# Side-chain swaps in a minibinder against ribosomal protein bS6

The site on bS6, a small ribosomal subunit protein from Alphaproteobacteria, posed a problem of mixed chemistry. Its β-strands and loops offered aliphatic and aromatic side chains among lysines, arginines and glutamates, so a binder had to cover greasy surface while leaving the charges either paired or exposed to water.

Target sequence: MNKFEAVLLVSPEISNSQLNKELENFENLLANSKGKVINKENWGLKDLSFSIFNFKKAFYKYFQIEINGNEIKNLSKNLGQNDNILRHLFIRVEKHQELPTKLINEKE

Starting minibinder, 64 residues: MNEKDREKLIKIFREVVKEGGLSYDEIAEMLSEYPFSAKTASYLMKNHAEIFKDPKSFLEELEQ

In silico complex, binder last:
Amino acid sequence: MNKFEAVLLVSPEISNSQLNKELENFENLLANSKGKVINKENWGLKDLSFSIFNFKKAFYKYFQIEINGNEIKNLSKNLGQNDNILRHLFIRVEKHQELPTKLINEKE
Amino acid sequence: MNEKDREKLIKIFREVVKEGGLSYDEIAEMLSEYPFSAKTASYLMKNHAEIFKDPKSFLEELEQ
Repeated sequence: MNKFEAVLLVSPEISNSQLNKELENFENLLANSKGKVINKENWGLKDLSFSIFNFKKAFYKYFQIEINGNEIKNLSKNLGQNDNILRHLFIRVEKHQELPTKLINEKE
Repeated sequence: MNEKDREKLIKIFREVVKEGGLSYDEIAEMLSEYPFSAKTASYLMKNHAEIFKDPKSFLEELEQ
């Protein structure tokens, strides 16, 4: 098991209900790969420095996860097939950062 | 950013610049191969859109 921190950039045009479903789908994909969510944060709607699929904003969702490193490619492939997930980034870490992050948008 | 993480990023981004034309997903995958400190990971997550758009400028900053 390796530690990763993840950010998902999600379409700004979906409803909050659909956004929650997309985040549940990610957690299910992680669980199917024997991974575990350690913690998560909503970073909210943020500006992009350049457009992605003609969107200039995206919802950012941050996760702290543990998963076998050899599963990352498959997880990335599954995320890439989802049109509502504009981008994803996994960064391997030795130790998860302390929460809350400075990037959190706590509108909940 | 600590020096160990800086050297890892220099190695990765030298390859990104050398290859040229890599997609966002390809650069992101290269970043997933090495462990970073949480501080560096936070920096990358905040700034990755700008970094991936102009990896050569980022590499030049790293190599200063």

All structures and binding effects here were model predictions, and experiments might show otherwise. Each candidate was made from the running best and compared with it.

## L31->D

Binder L31, in helix 2, rested against target I91. The verdict on L31->D was a far worse predicted binder. The candidate could not be placed reliably on the target, possibly because a carboxylate is costly to shield from water beside a hydrophobic strand residue.

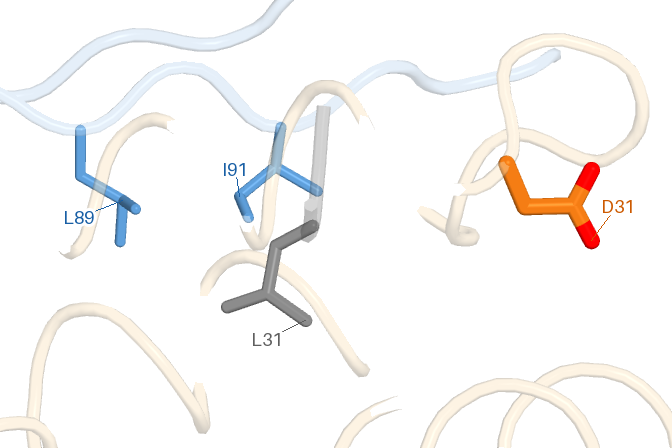
L31->D is laid onto the earlier pose near target L89 and I91, with the old side chain gray, the new one orange and the target's residues blue. The close-ups each come from a single predicted structure, whose polar contacts are dashed; the description keeps to bonds found in a majority of the models.

## S42->H

Binder S42, in helix 3, only grazed target Q97 and L103. With histidine there, the modelled grip neither tightened nor loosened. The ring lay against target W43, a contact that apparently brought little net benefit.

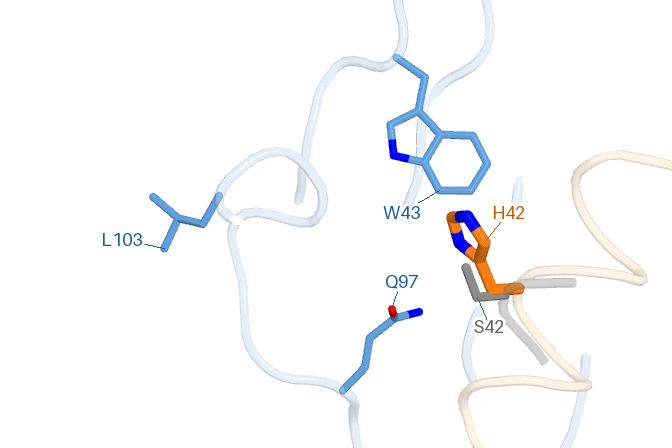
S42->H is shown with target W43, Q97 and L103.

## E29->Q and F36->V

Binder E29, in helix 2, formed a salt bridge with target K73, while loop residue F36 touched target I91 and shared a backbone hydrogen bond with target R92. The pair appeared to have no effect on predicted binding. Q29 merely brushed target I72 and K73, and V36 bonded through its backbone to target R92 and E94. Binder P35 gained contact with target V93, while binder L31 lost target I91. Gains and losses may have cancelled.

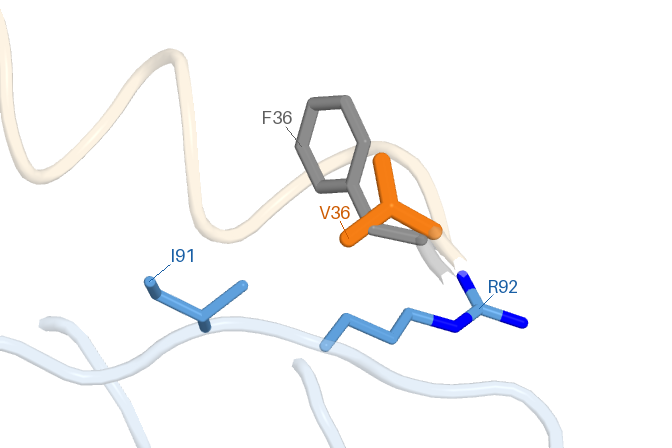
F36->V is shown with target I91 and R92.

## E29->N and L44->M

Binder E29 paired with target K73, and L44 in helix 3 leaned on target I91. The prediction marked these swaps as probably neutral. N29 hardly reached K73, while M44 kept the I91 contact, plausibly as one hydrophobic chain standing in for another. Binder Y24 gained a hydrogen bond to the backbone of target H88, and binder L31 came away from I91.

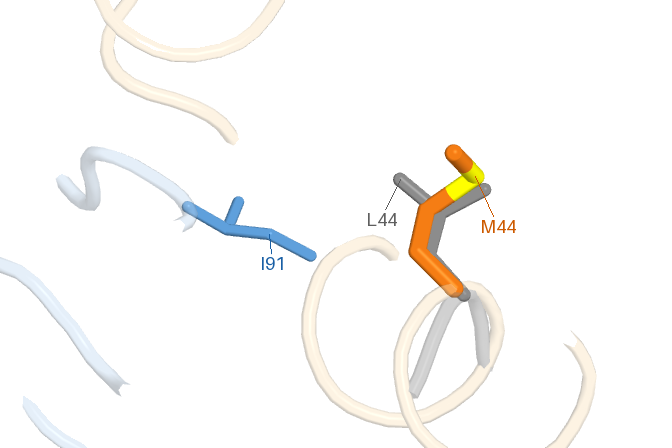
L44->M is shown with target I91.

## F36->Q

Binder F36 lay against target I91 and bonded to the backbone of target R92. The computed grip of the glutamine variant was about the same. Q36 preserved both interactions, suggesting that neither required an aromatic ring.

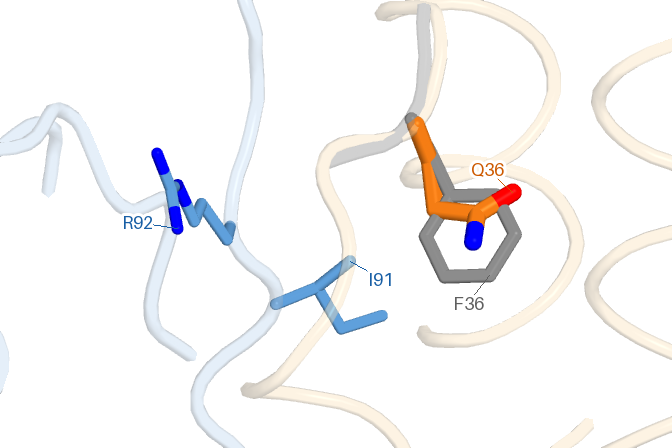
F36->Q is shown with target I91 and R92.

## E29->K and P35->R

Binder E29 bridged to target K73, and loop residue P35 sat against target R92 and E94. Together the swaps seemed to leave predicted binding unchanged. K29 had no lasting target contact. R35 lay along target R92, V93 and E94, where added packing may have offset the like charge of R92. Binder Y24 again bonded to the backbone of target H88.

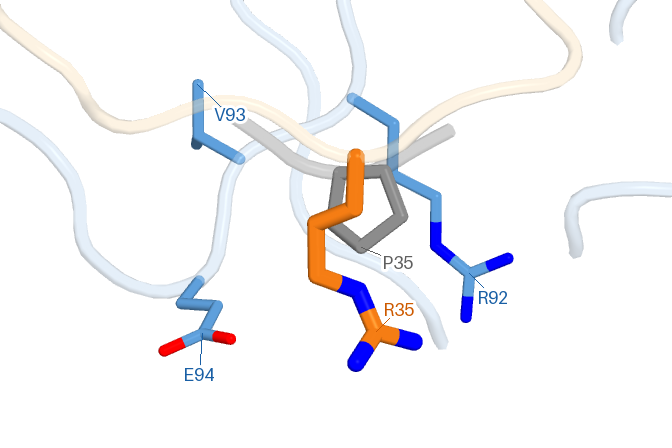
P35->R is shown with target R92, V93 and E94.

## E29->H

This swap replaced only binder E29, the salt-bridge partner of target K73. It was probably a neutral change, by prediction. H29 just skimmed K73, and binder Y24 bonded to the backbone of target H88. The salt bridge seemed dispensable, as ion pairs competing with water often are.

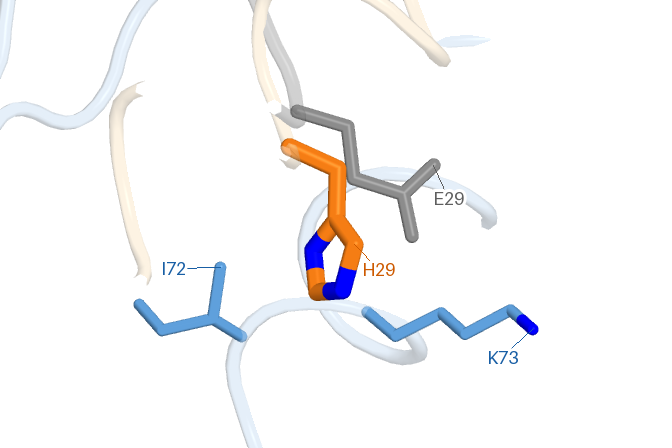
E29->H is shown with target I72 and K73.

## P35->V

Binder P35 nestled against target R92 and E94. With valine in its place, the predicted grip loosened. No dependable pose emerged, so contacts could not explain the loss. Since arginine had been tolerated alongside E29->K, proline did not seem essential, and valine's β-branch may instead have suited the loop poorly.

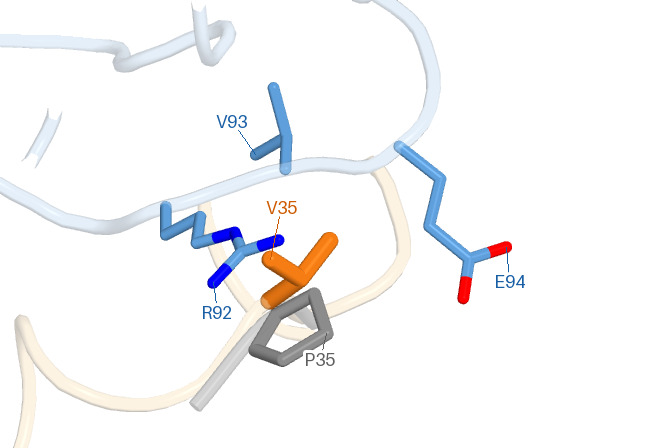
P35->V is laid onto the earlier pose near target R92, V93 and E94.

## M45->I

Binder M45, in helix 3, reached target E5, A6, V7, W43, Y62 and I91. The swap appeared to improve predicted binding greatly, and this candidate replaced the starting design as the running best. I45 touched a narrower patch of target E5, V7, W43 and I91. Shorter and less flexible than methionine, isoleucine may have fitted the sheet with less freedom to lose on binding.

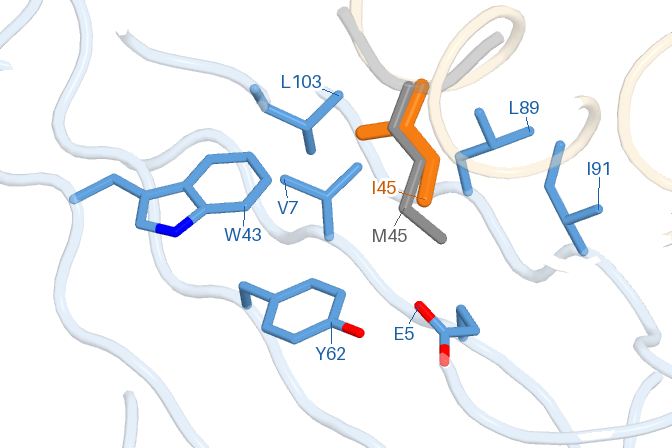
M45->I is shown with target E5, V7, W43, Y62, L89, I91 and L103.

## H48->N

In the new running best, binder H48 of helix 3 rested on target L89. H48->N was predicted to make a far worse binder. N48 kept no stable contact, binder E29 lost its bridge to target K73, and binder A49 left target F50. The small polar amide probably could not replace the ring's packing surface, and the binder's seating may have shifted.

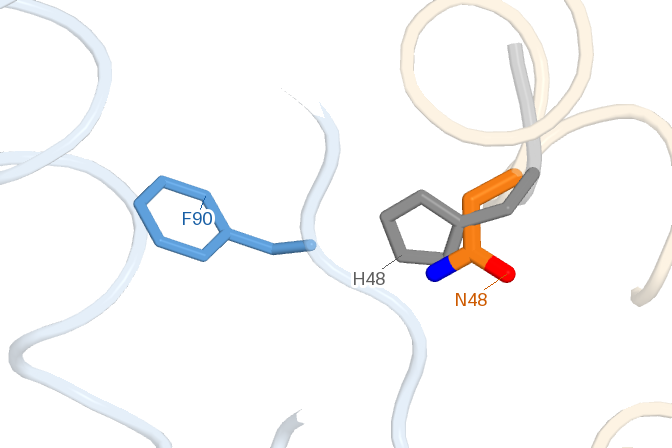
H48->N is shown near target F90, with the old binder laid onto the new pose.

## E29->D

Binder E29 still paired with target K73, and this swap shortened it while keeping its charge. The modelled grip held about level. D29 made no persistent contact, further evidence that the salt bridge contributed little.

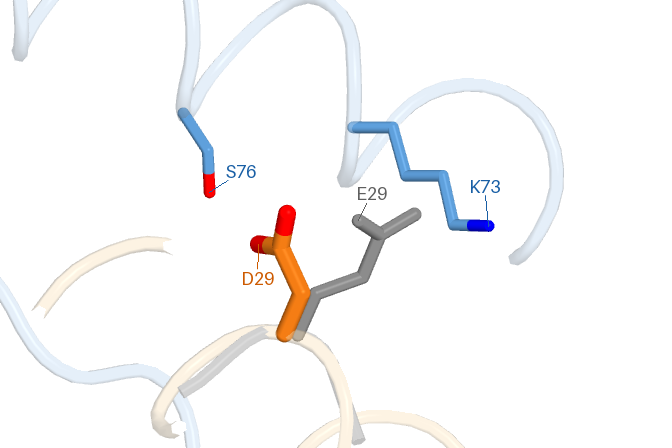
E29->D is shown with target K73 and S76.

## Y34->Q and F36->W

In the binder's loop, Y34 grazed target R92, and F36 made backbone hydrogen bonds to target R92 and E94. The pair appeared to impair predicted binding. Q34 stayed marginal, while W36 kept those bonds and reached target I91. However, binder E33 lost its backbone hydrogen bond to R92, and binder I45 lost target V7. The bulky indole may have displaced its neighbours, though neither swap was tested alone.

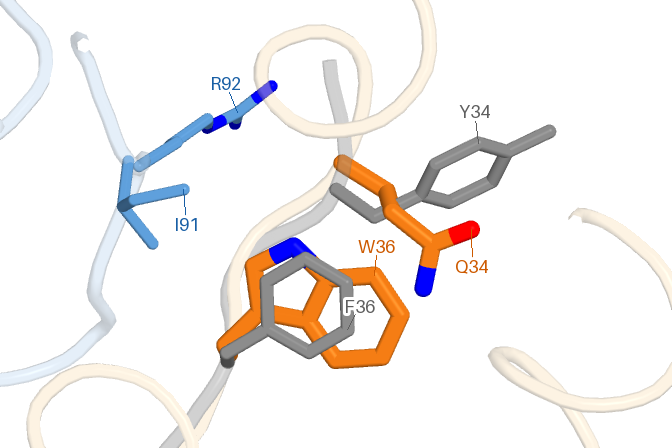
F36->W and Y34->Q are shown with target I91 and R92.

## S42->F

Binder S42 had only glancing contact with target Q97 and L103. Phenylalanine was computed to be a roughly neutral change. F42 spread over target W43, Q97, T101 and L103, and binder F52 gained target L89. The contacts did not explain why this extra packing brought no gain.

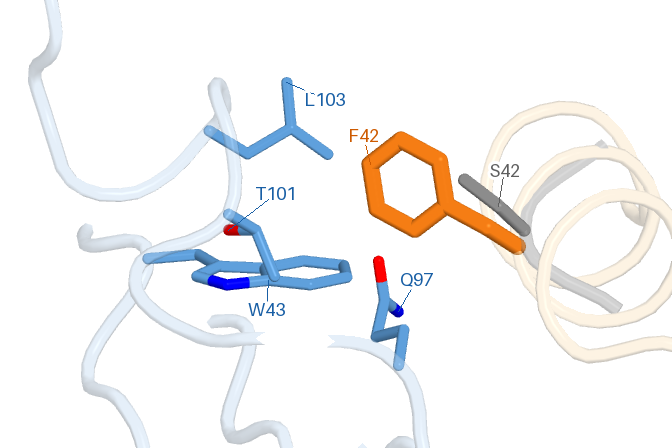
S42->F is shown with target W43, Q97, T101 and L103.

## A49->L

Binder A49, in helix 3, touched only target F50. The predicted grip of the leucine variant tightened greatly, and L49 joined I45 in the running best. L49 reached target L9, F50 and I52, while binder F52 settled on target L89. Leucine probably filled a hydrophobic space between strand and loop that alanine's methyl had left open.

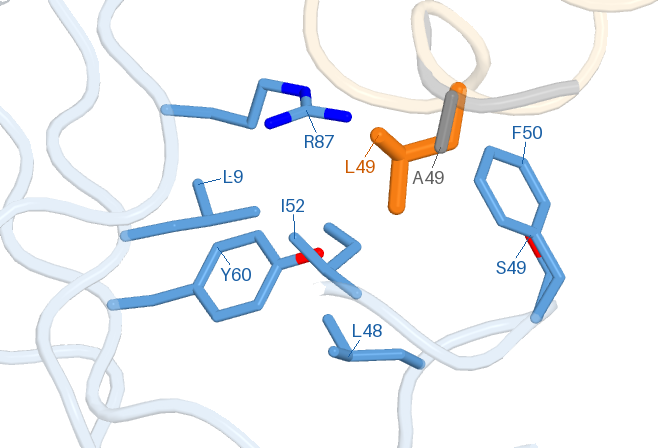
A49->L is shown with target L9, L48, S49, F50, I52, Y60 and R87.

## E33->Y and K53->M

Binder loop residue E33 made a backbone hydrogen bond to target R92, and K53 in helix 3 lay against target F50. The swaps appeared to weaken predicted binding. Y33 and M53 retained those contacts, which left the loss unexplained and attributable to neither swap alone.

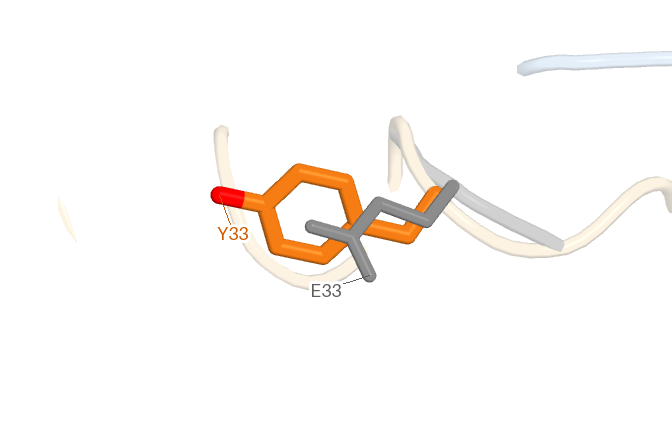
E33->Y is shown with no target residue close enough to be drawn.

## A28->G and E29->L

In helix 2, binder A28 skimmed target L89 and F90, and E29 bridged to target K73. The pair was predicted to give a better binder and entered the running best. G28 stayed in faint contact, while L29 lay against target I72 and K73. Leucine may have suited I72 and the lysine's hydrocarbon stem better than the polar residues tried there, but glycine could also have contributed.

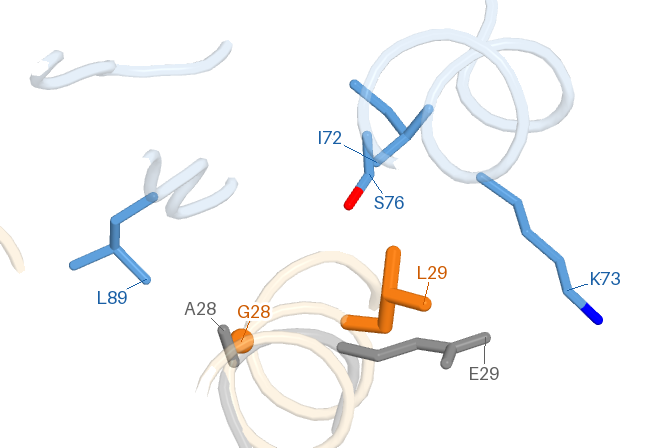
E29->L and A28->G are shown with target I72, K73, S76 and L89.

## A28->G, E29->L, M45->I and A49->L combined

The overall best carried these swaps. It was predicted to bind far better than the starting design, with a confidently modelled interface.

Final sequence: MNEKDREKLIKIFREVVKEGGLSYDEIGLMLSEYPFSAKTASYLIKNHLEIFKDPKSFLEELEQ

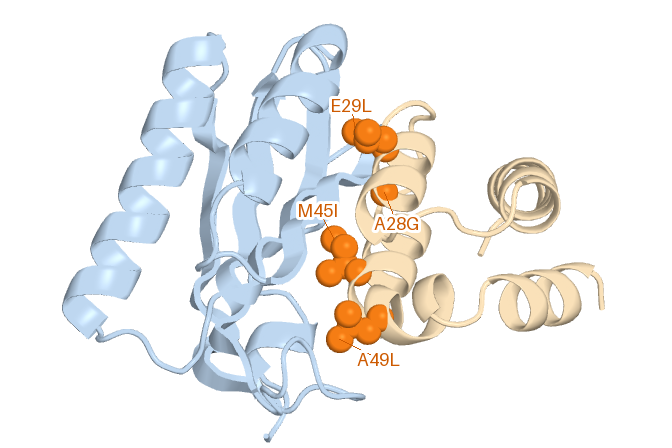
The whole final complex is shown with the target pale blue, the binder pale orange and the side chains that differ from the start as orange spheres.

The predictions favored a binder that gave this target well-fitted hydrophobic packing from helix 3. That meant compact isoleucine at binder position 45 against target V7 and W43, the histidine ring at 48 against target L9 and L89, and leucine at 49 among target L9, L48, F50 and I52. In helix 2, they favored leucine at 31 beside target I91 and, as a pair, glycine at 28 with leucine at 29. The binder's loop held target R92 and E94 through backbone hydrogen bonds and needed no aromatic ring at 36.

Larger rings at binder position 42 and a salt bridge from 29 offered no clear predicted advantage. The binder swaps to avoid, by these predictions, were aspartate at 31, asparagine at 48, valine at 35, and the pairs Y34->Q with F36->W and E33->Y with K53->M.